The target is diphthamide biosynthesis protein 3 from Clupeocephala, a group of bony fishes. Its site combines a stretch near the amino terminus, which carries acidic side chains and exposed backbone, with a neighbouring nonpolar patch. The binder is a helical miniprotein of 68 residues.

Target sequence: MSVFHDEVEIEDFEFDEETESFYFPCPCGDRFIITKEDLENGEEVATCPSCSLIVKVIYDKVGGVWFWTTHRGPAGLGSLSDP

Starting binder sequence: PSPEEDERIYRRYYPEIKRIIDEIARRKGEELARRMWEKVDRWRARRGPVPEEALYRYILERLRRAAQ

This is the structural model for those sequences.
Amino acid sequence: MSVFHDEVEIEDFEFDEETESFYFPCPCGDRFIITKEDLENGEEVATCPSCSLIVKVIYDKVGGVWFWTTHRGPAGLGSLSDP
Amino acid sequence: PSPEEDERIYRRYYPEIKRIIDEIARRKGEELARRMWEKVDRWRARRGPVPEEALYRYILERLRRAAQ
């Protein structure tokens, strides 16, 4: 099992709406990738498609929902809270 | 590459690494600066199959972001 090259906070990743994925530069010249769906499922590993490096993604998993980046209260925890 | 060559490349980047970490110490505190040195050691130990030059550019970018 590989060890994490780095630990990166989710707010340092760049989100791409078209792929619904978070990206962060890899030393190899490509990017580490983790999908929004994977984060919502509690996944912590972003992988690089070009090399074997992985990074641990640091984020809050309150109630199984990615919380920290919404900047809103309970209504911002996803559609479950919307009126 | 040999251990001596790895160390030579590190020595080339060390002044810039130190300058940024010293700035972190001044702006954000000694504890964060100490953690940054620990991260540099871990990044070097966990470099994977990438060239040293790419590793150190990555390290510098991470440190610059931490200094902001």
């Amino acid at each position: 099992m590989s060890v994490f090259h780095d630990e990166v906070e989710i707010e340092d990743f760049e989100f791409d709406e078209e792929t619904e994925s978070f990206y962060f530069p890899c030393p190899c010249g490509d990017r580490f990738i983790i999908t929004k769906e994977d984060l919502e499922n509690g996944e912590e590993v972003a992988t690089c498609p070009s090399c074997s490096l992985i990074v641990k993604v640091i984020y809050d998993k309150v109630g199984g929902v990615w919380f920290w980046t919404t900047h809103r209260g309970p209504a911002g925890l996803g559609s479950l809270s919307d009126p | 590459p040999s251990p001596e060559e790895d160390e030579r490349i590190y020595r080339r980047y060390y002044p810039e690494i130190k300058r940024i970490i010293d700035e972190i110490a001044r702006r954000k505190g000694e504890e964060l600066a100490r953690r940054m040195w620990e991260k540099v050691d871990r990044w070097r130990a966990r470099r994977g199959p990438v060239p040293e030059e790419a590793l150190y550019r990555y390290i510098l970018e991470r440190l610059r972001r931490a200094a902001q």

All structures and changes in binding described here are computed predictions, unconfirmed by measurement. Each variant is made from, and compared with, the best design so far, called the baseline.

At the start, the binder's Trp43, Tyr58 and Arg62 gather around target Asp6. In the loop between the binder's second and third helices, Arg46 lies along target Val3 to His5, while Pro49 meets target Leu53 and Val50 meets target Pro27 and Cys28.

## Variant 1: R62A

R62A is classified by prediction as strongly affinity-reducing. Arg62, on the binder's third helix, forms a salt bridge with target Asp6, hydrogen-bonds to the backbone of Glu7 and rests against Phe24. Alanine has neither the charge nor the reach for this, which probably explains why no reliable binding arrangement is found.

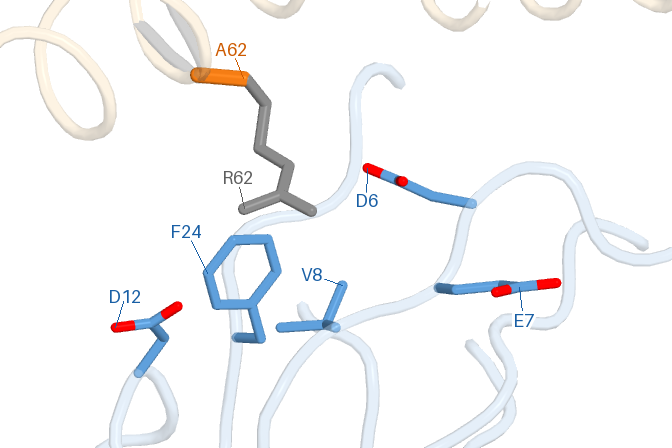
R62A laid onto the earlier design's pose, with the old side chain gray, the new one orange, and target residues including Asp6, Glu7 and Phe24 blue. Only one of the repeated predictions is pictured each time, with dashes for its possible hydrogen bonds; the description keeps to bonds found in a majority of the models.

## Variant 2: R46F/Y58M

R46F/Y58M appears highly detrimental to predicted binding. In the baseline, Arg46 touches target Val3 and hydrogen-bonds with Phe4 and His5, while Tyr58 lies against target His5, Asp6, Phe24 and Pro27 and hydrogen-bonds to Asp6. The new side chains cannot donate hydrogen bonds, and methionine lacks a broad ring. The variant cannot be placed with confidence, and either substitution could be responsible.

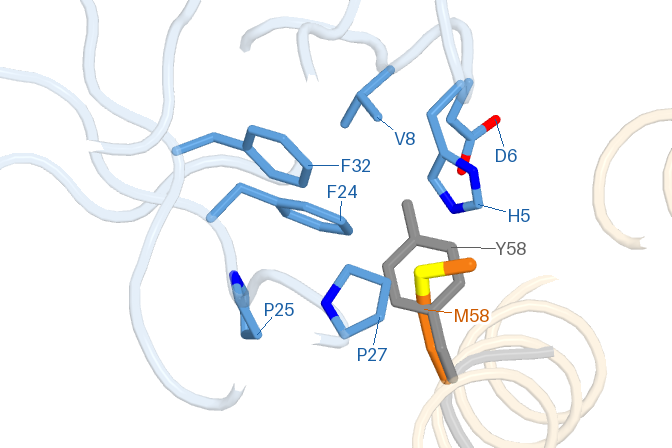
Y58M laid onto the earlier design's pose, near target His5, Asp6, Phe24 and Pro27.

## Variant 3: W43L

Given W43L, the variant is expected to roughly equal the baseline in binding. Trp43, on the second helix, touches target Asp6 and hydrogen-bonds to it. Leucine gives up that bond but lies against His5 and Asp6, and binder Lys39 gains a salbridge-forming position beside Asp6. That new ion pair may offset the loss. The starting design remains the baseline.

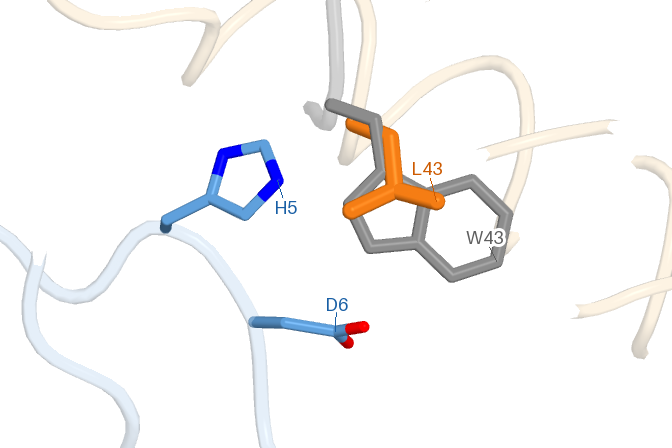
W43L beside target His5 and Asp6.

## Variant 4: E31R/W43Y

Consider E31R/W43Y, which is predicted to hurt binding severely. Binder Glu31 has no lasting contact with the target, and tyrosine could in principle hydrogen-bond to target Asp6 as Trp43 does. Yet no dependable complex emerges. The contacts do not explain this, and the charge reversal cannot be separated from the change of ring.

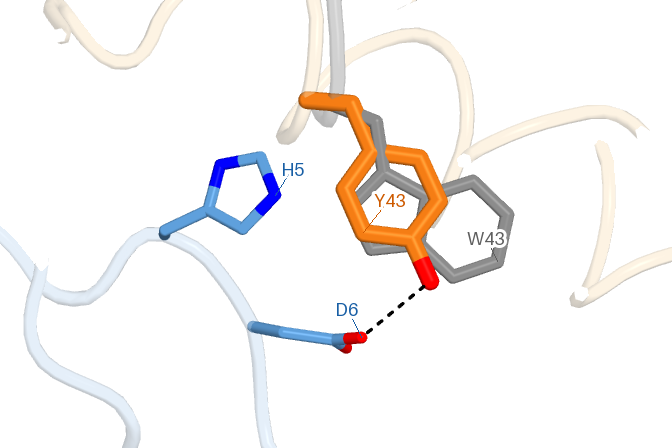
W43Y beside target His5 and Asp6.

## Variant 5: R46A/Y58F

Judged against the baseline, R46A/Y58F confers greatly diminished predicted binding. Alanine removes the long side chain that runs beside target Val3 and Phe4. Phenylalanine keeps the ring of binder Tyr58 but lacks the hydroxyl that bonds to target Asp6. Either loss, or both, may account for the variant's uncertain placement.

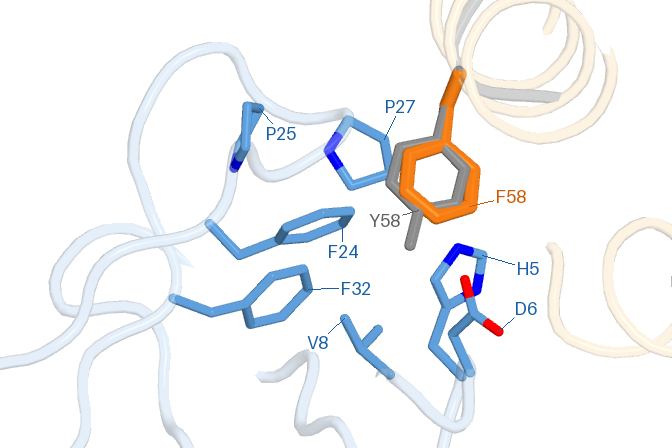
Y58F laid onto the earlier design's pose, near target His5, Asp6, Phe24 and Pro27.

## Variant 6: V50W

The computed outcome of V50W is a less stable complex. Val50 in the binder's loop sits against target Pro27 and Cys28, whereas the tryptophan variant has no well-defined position on the target. A plausible reading is that this surface suits a compact nonpolar group better than a bulky indole.

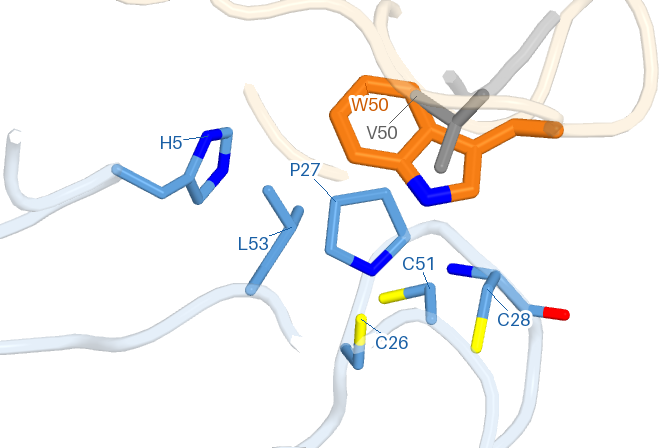
V50W with target Pro27, Cys28, Cys51 and Leu53.

## Variant 7: W43F/R46Y

W43F/R46Y is classified by prediction as affinity-enhancing. Phe43 loses the tryptophan's hydrogen bond but rests on target His5 and Asp6. Tyr46 exchanges the arginine's contacts along target Val3 to His5 for packing against His5 and Leu53. Elsewhere in the binder, Lys39 now touches target Asp6 and forms a salt bridge with it, Arg42 hydrogen-bonds to the backbone of target Phe4, and Tyr58 loses contact with His5.

Neighbouring basic residues seem to take over the polar work while the new rings supply packing, though neither substitution can be credited alone. Both are carried forward in the new baseline.

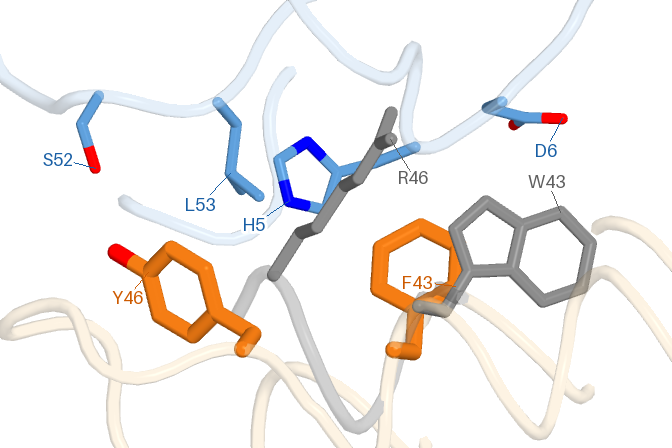
W43F and R46Y, with the old binder laid onto the new pose, near target His5, Asp6, Ser52 and Leu53.

## Variant 8: L32K

L32K appears detrimental to modelled binding. Neither leucine nor lysine at this second-helix position holds a steady contact with the target, so the interface offers no direct explanation. A charge in place of a nonpolar group may disturb the binder's own packing. Leu32 stays in the baseline.

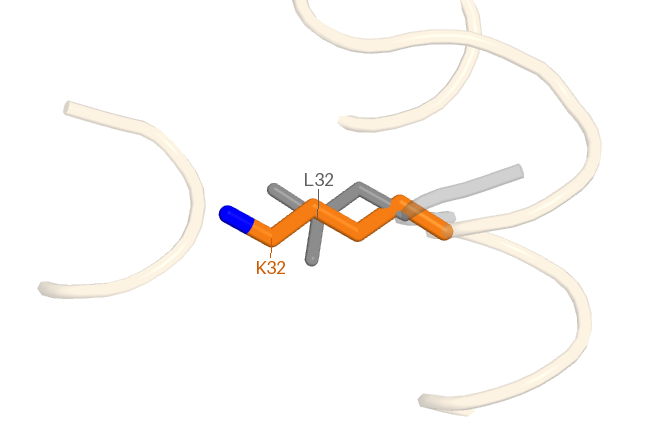
L32K, with no target residue close enough to be drawn.

## Variant 9: R62A

Given R62A, now on the W43F/R46Y background, the variant is expected to fall far short of the baseline in binding. The side chain that engages target Asp6, Glu7 and Phe24 is removed, and no convincing complex remains. Although binder Lys39 also pairs with Asp6 in this baseline, it apparently cannot stand in for the arginine.

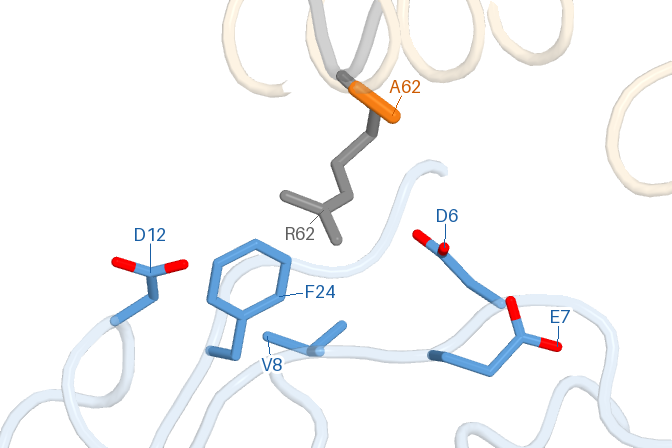
R62A laid onto the earlier design's pose, near target Asp6, Glu7 and Phe24.

## Variant 10: A54M/R62M

Consider A54M/R62M, which is predicted to weaken binding greatly. Binder Ala54 only grazes target Pro27, and the effect of enlarging it is unclear because the variant cannot be reliably placed. Methionine at position 62 offers length and nonpolar surface, but no charge for target Asp6 and no donor for the Glu7 backbone. The result is consistent with a need for arginine's polar end.

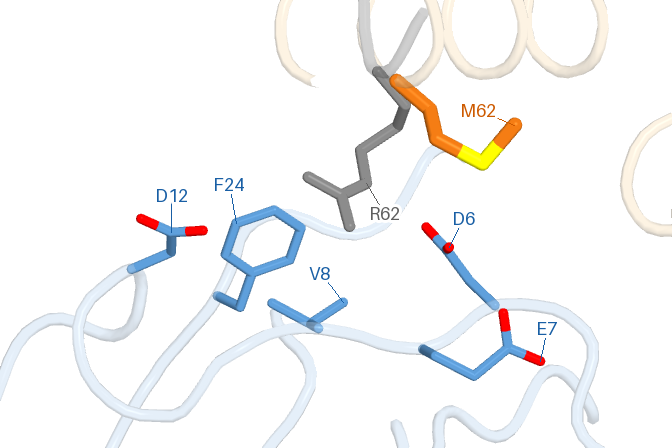
R62M laid onto the earlier design's pose, near target Asp6, Glu7 and Phe24.

## Variant 11: L55R

Judged against the baseline, L55R confers much poorer predicted binding. Leu55, on the third helix, lies against target Pro27, and with arginine there the binding geometry becomes uncertain. Positive charge complements the target's acidic stretch, but beside a proline ring it would probably shed water without gaining a partner.

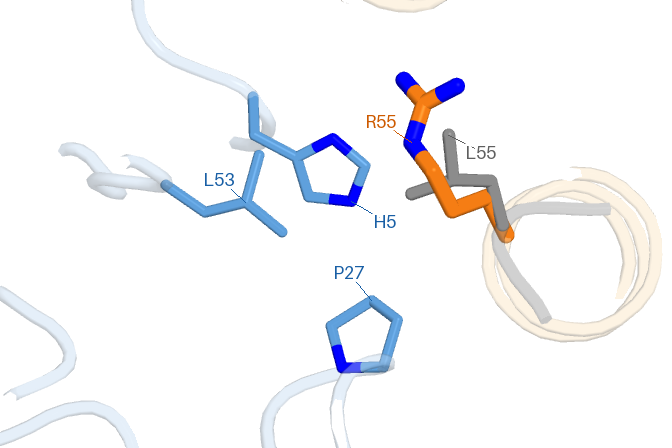
L55R with target His5, Pro27 and Leu53.

## Variant 12: P49S

The computed outcome of P49S is a more stable complex. In this baseline, Pro49 no longer keeps a steady hold on the target, and serine only brushes target Ser50 and Cys51. The clearer change is nearby, where binder Val50 and Leu55 both gain contact with target Leu53. Removing proline's backbone constraint may let the loop settle onto the nonpolar patch. P49S joins the baseline.

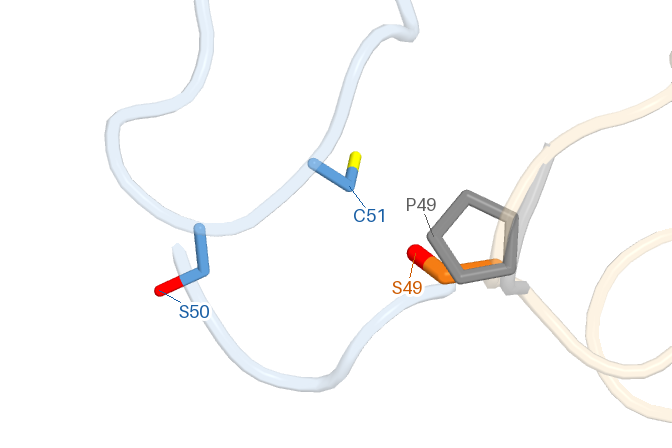
P49S, with the old binder laid onto the new pose, near target Ser50 and Cys51.

## Variant 13: L32F/F43A

L32F/F43A is classified by prediction as affinity-enhancing. Binder position 32 still has no steady target contact. Ala43 gives up the ring's packing on target His5 and Asp6, and its backbone hydrogen-bonds to His5 instead. Binder Arg42 gains packing on target Phe4 and His5, and Lys39 trades its packing on Asp6 for a hydrogen bond to the Glu7 backbone. Binder Tyr46 stops packing against His5 and Leu53.

The smaller side chain may let the second helix fit more closely along the target, but Phe32 could also contribute from within the binder. Both substitutions enter the baseline.

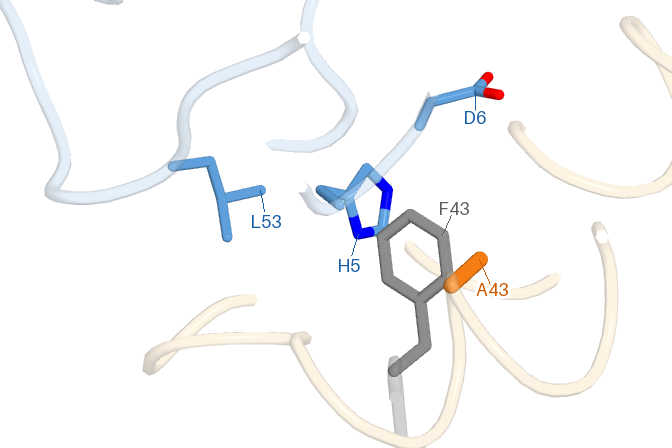
F43A with target His5, Asp6 and Leu53.

## Variant 14: F32K/E61L

F32K/E61L appears highly detrimental to predicted binding. Neither Phe32 nor Glu61 of the binder steadily touches the target, so lost contacts do not explain why the complex becomes ill-defined. Lysine at position 32 is also unfavourable on its own in variant 8, which suggests an effect on the binder's fold, but the share due to E61L is unknown.

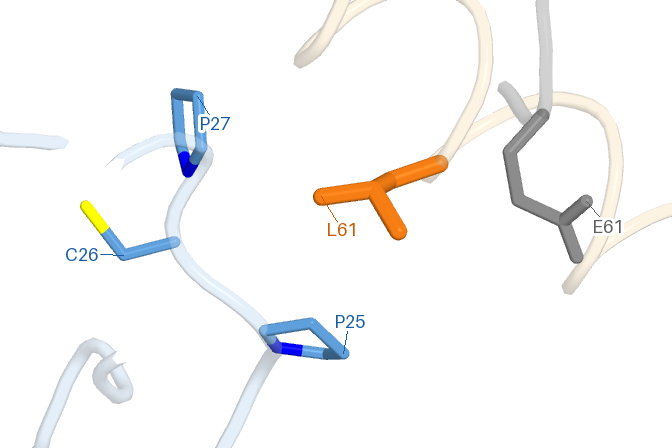
E61L with target Pro25, Cys26 and Pro27.

## Variant 15: R62A

Given R62A on the baseline containing Ala43 and Ser49, the variant is expected to bind far less well. Arg62 still links target Asp6, Glu7 and Phe24 in that baseline, and truncating it again leaves no trustworthy pose. The remodelled second helix and loop do not seem to relieve this dependence.

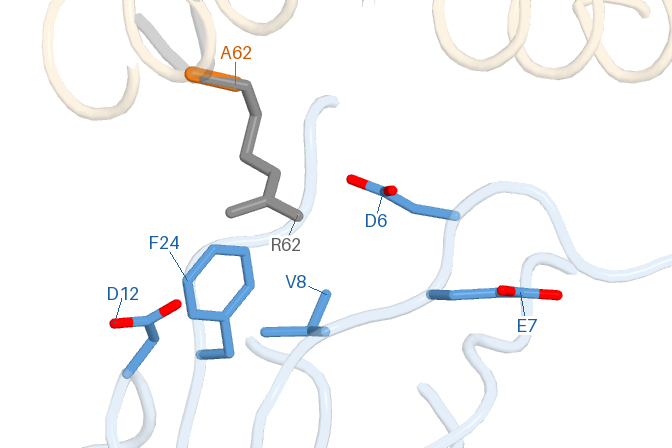
R62A laid onto the earlier design's pose, near target Asp6, Glu7 and Phe24.

## Variant 16: R42Q/R62M

Consider R42Q/R62M, which is predicted to damage binding badly. Binder Arg42 now lies along target Phe4, His5 and Asp6 and forms a salt bridge with Glu7, while Arg62 pairs with Asp6. Both replacements are neutral, and the variant finds no clear position. Loss of charge complementarity is a likely cause, though the part played by Arg42 is not isolated.

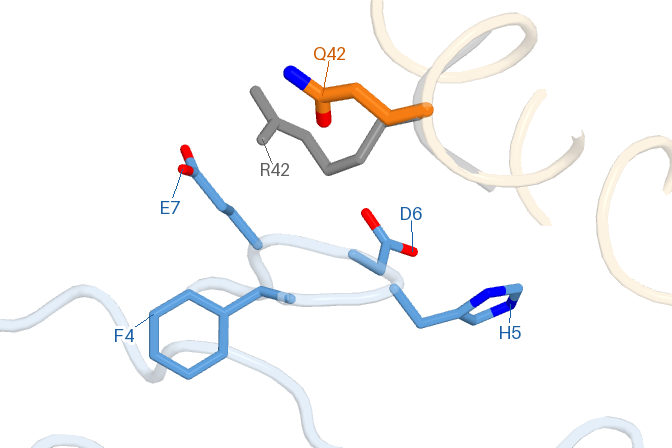
R42Q laid onto the earlier design's pose, near target Phe4, His5, Asp6 and Glu7.

## Variant 17: E61L/R62A

Judged against the baseline, E61L/R62A confers sharply diminished predicted binding. Glu61 has no persistent partner on the target, whereas Arg62 engages Asp6, Glu7 and Phe24. Replacing both preserves the binder's net charge, yet gives no reliable complex. This suggests that a well-placed arginine matters more than overall charge, although Leu61 may carry its own cost.

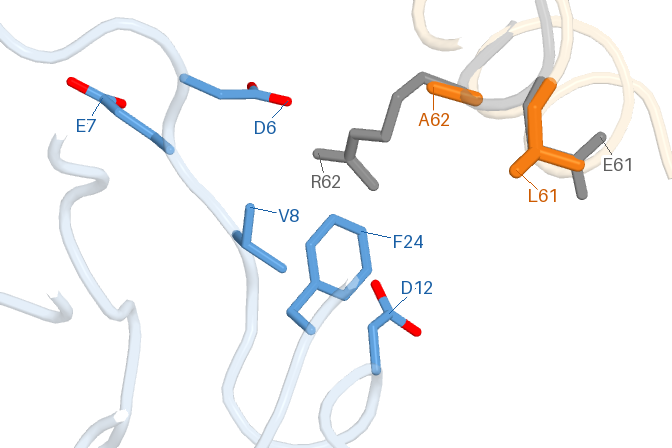
E61L and R62A laid onto the earlier design's pose, near target Asp6, Glu7 and Phe24.

## Variant 18: A43F/Y46R

The computed outcome of A43F/Y46R is a greatly destabilized complex. In the baseline, the backbones of Ala43 and Tyr46 hydrogen-bond to target His5, and Tyr46 rests on target Val3 and Phe4. The variant has no assured binding mode. Phe43 and Arg46 each occur in earlier baselines, though never together, so their value probably depends on their neighbours. Neither substitution is kept.

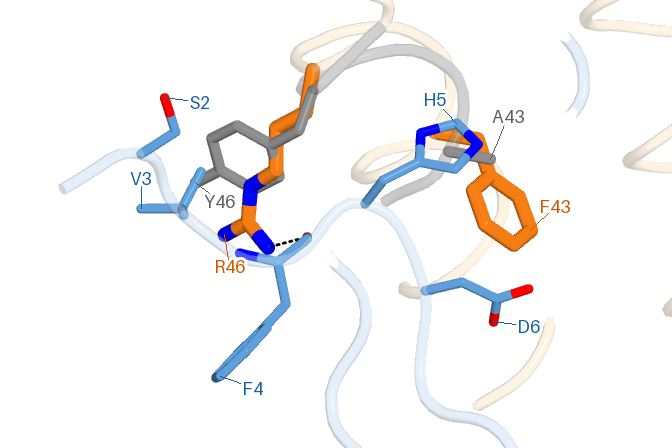
A43F and Y46R with target Val3, Phe4, His5 and Asp6.

## The resulting design

The best design is variant 13, which differs from the start by L32F/W43A/R46Y/P49S. It is predicted to bind far better than the starting design, and its interface is modelled with confidence.

Final binder sequence: PSPEEDERIYRRYYPEIKRIIDEIARRKGEEFARRMWEKVDRARAYRGSVPEEALYRYILERLRRAAQ

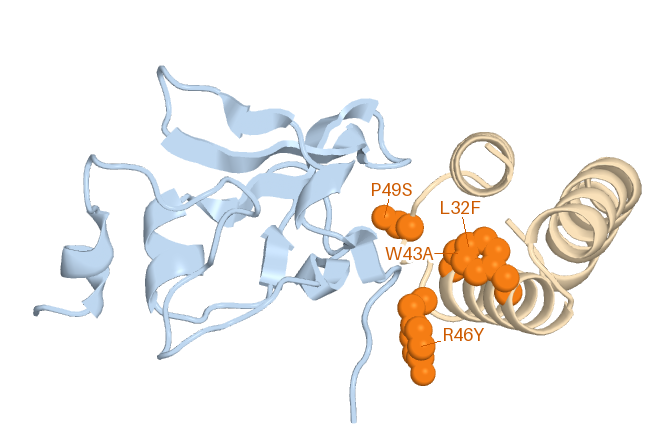
The whole final complex, with the target pale blue, the binder pale orange, and side chains that differ from the start as orange spheres.

## What this target wants from a binder

The predictions favour basic side chains arranged around target Asp6 and Glu7. The strongest case is binder Arg62, which combines a salt bridge, a hydrogen bond to the target backbone and packing on Phe24; every variant lacking it fares far worse. Binder Lys39 and Arg42 add salt bridges to the same stretch. Tyr58 connects target Asp6 with the nonpolar Phe24 and Pro27, and seems worth keeping, although it is replaced only alongside other substitutions.

Along target Val3 to His5, the favoured combination is a small residue at binder position 43 and tyrosine at 46, with both backbones bonding to His5. Against target Pro27, Cys28 and Leu53, the predictions favour modest aliphatic side chains, binder Val50 and Leu55, with serine rather than proline at position 49. They argue against a bulky ring at 50, arginine at 55, and lysine at 32, even though that last position makes no steady contact with the target.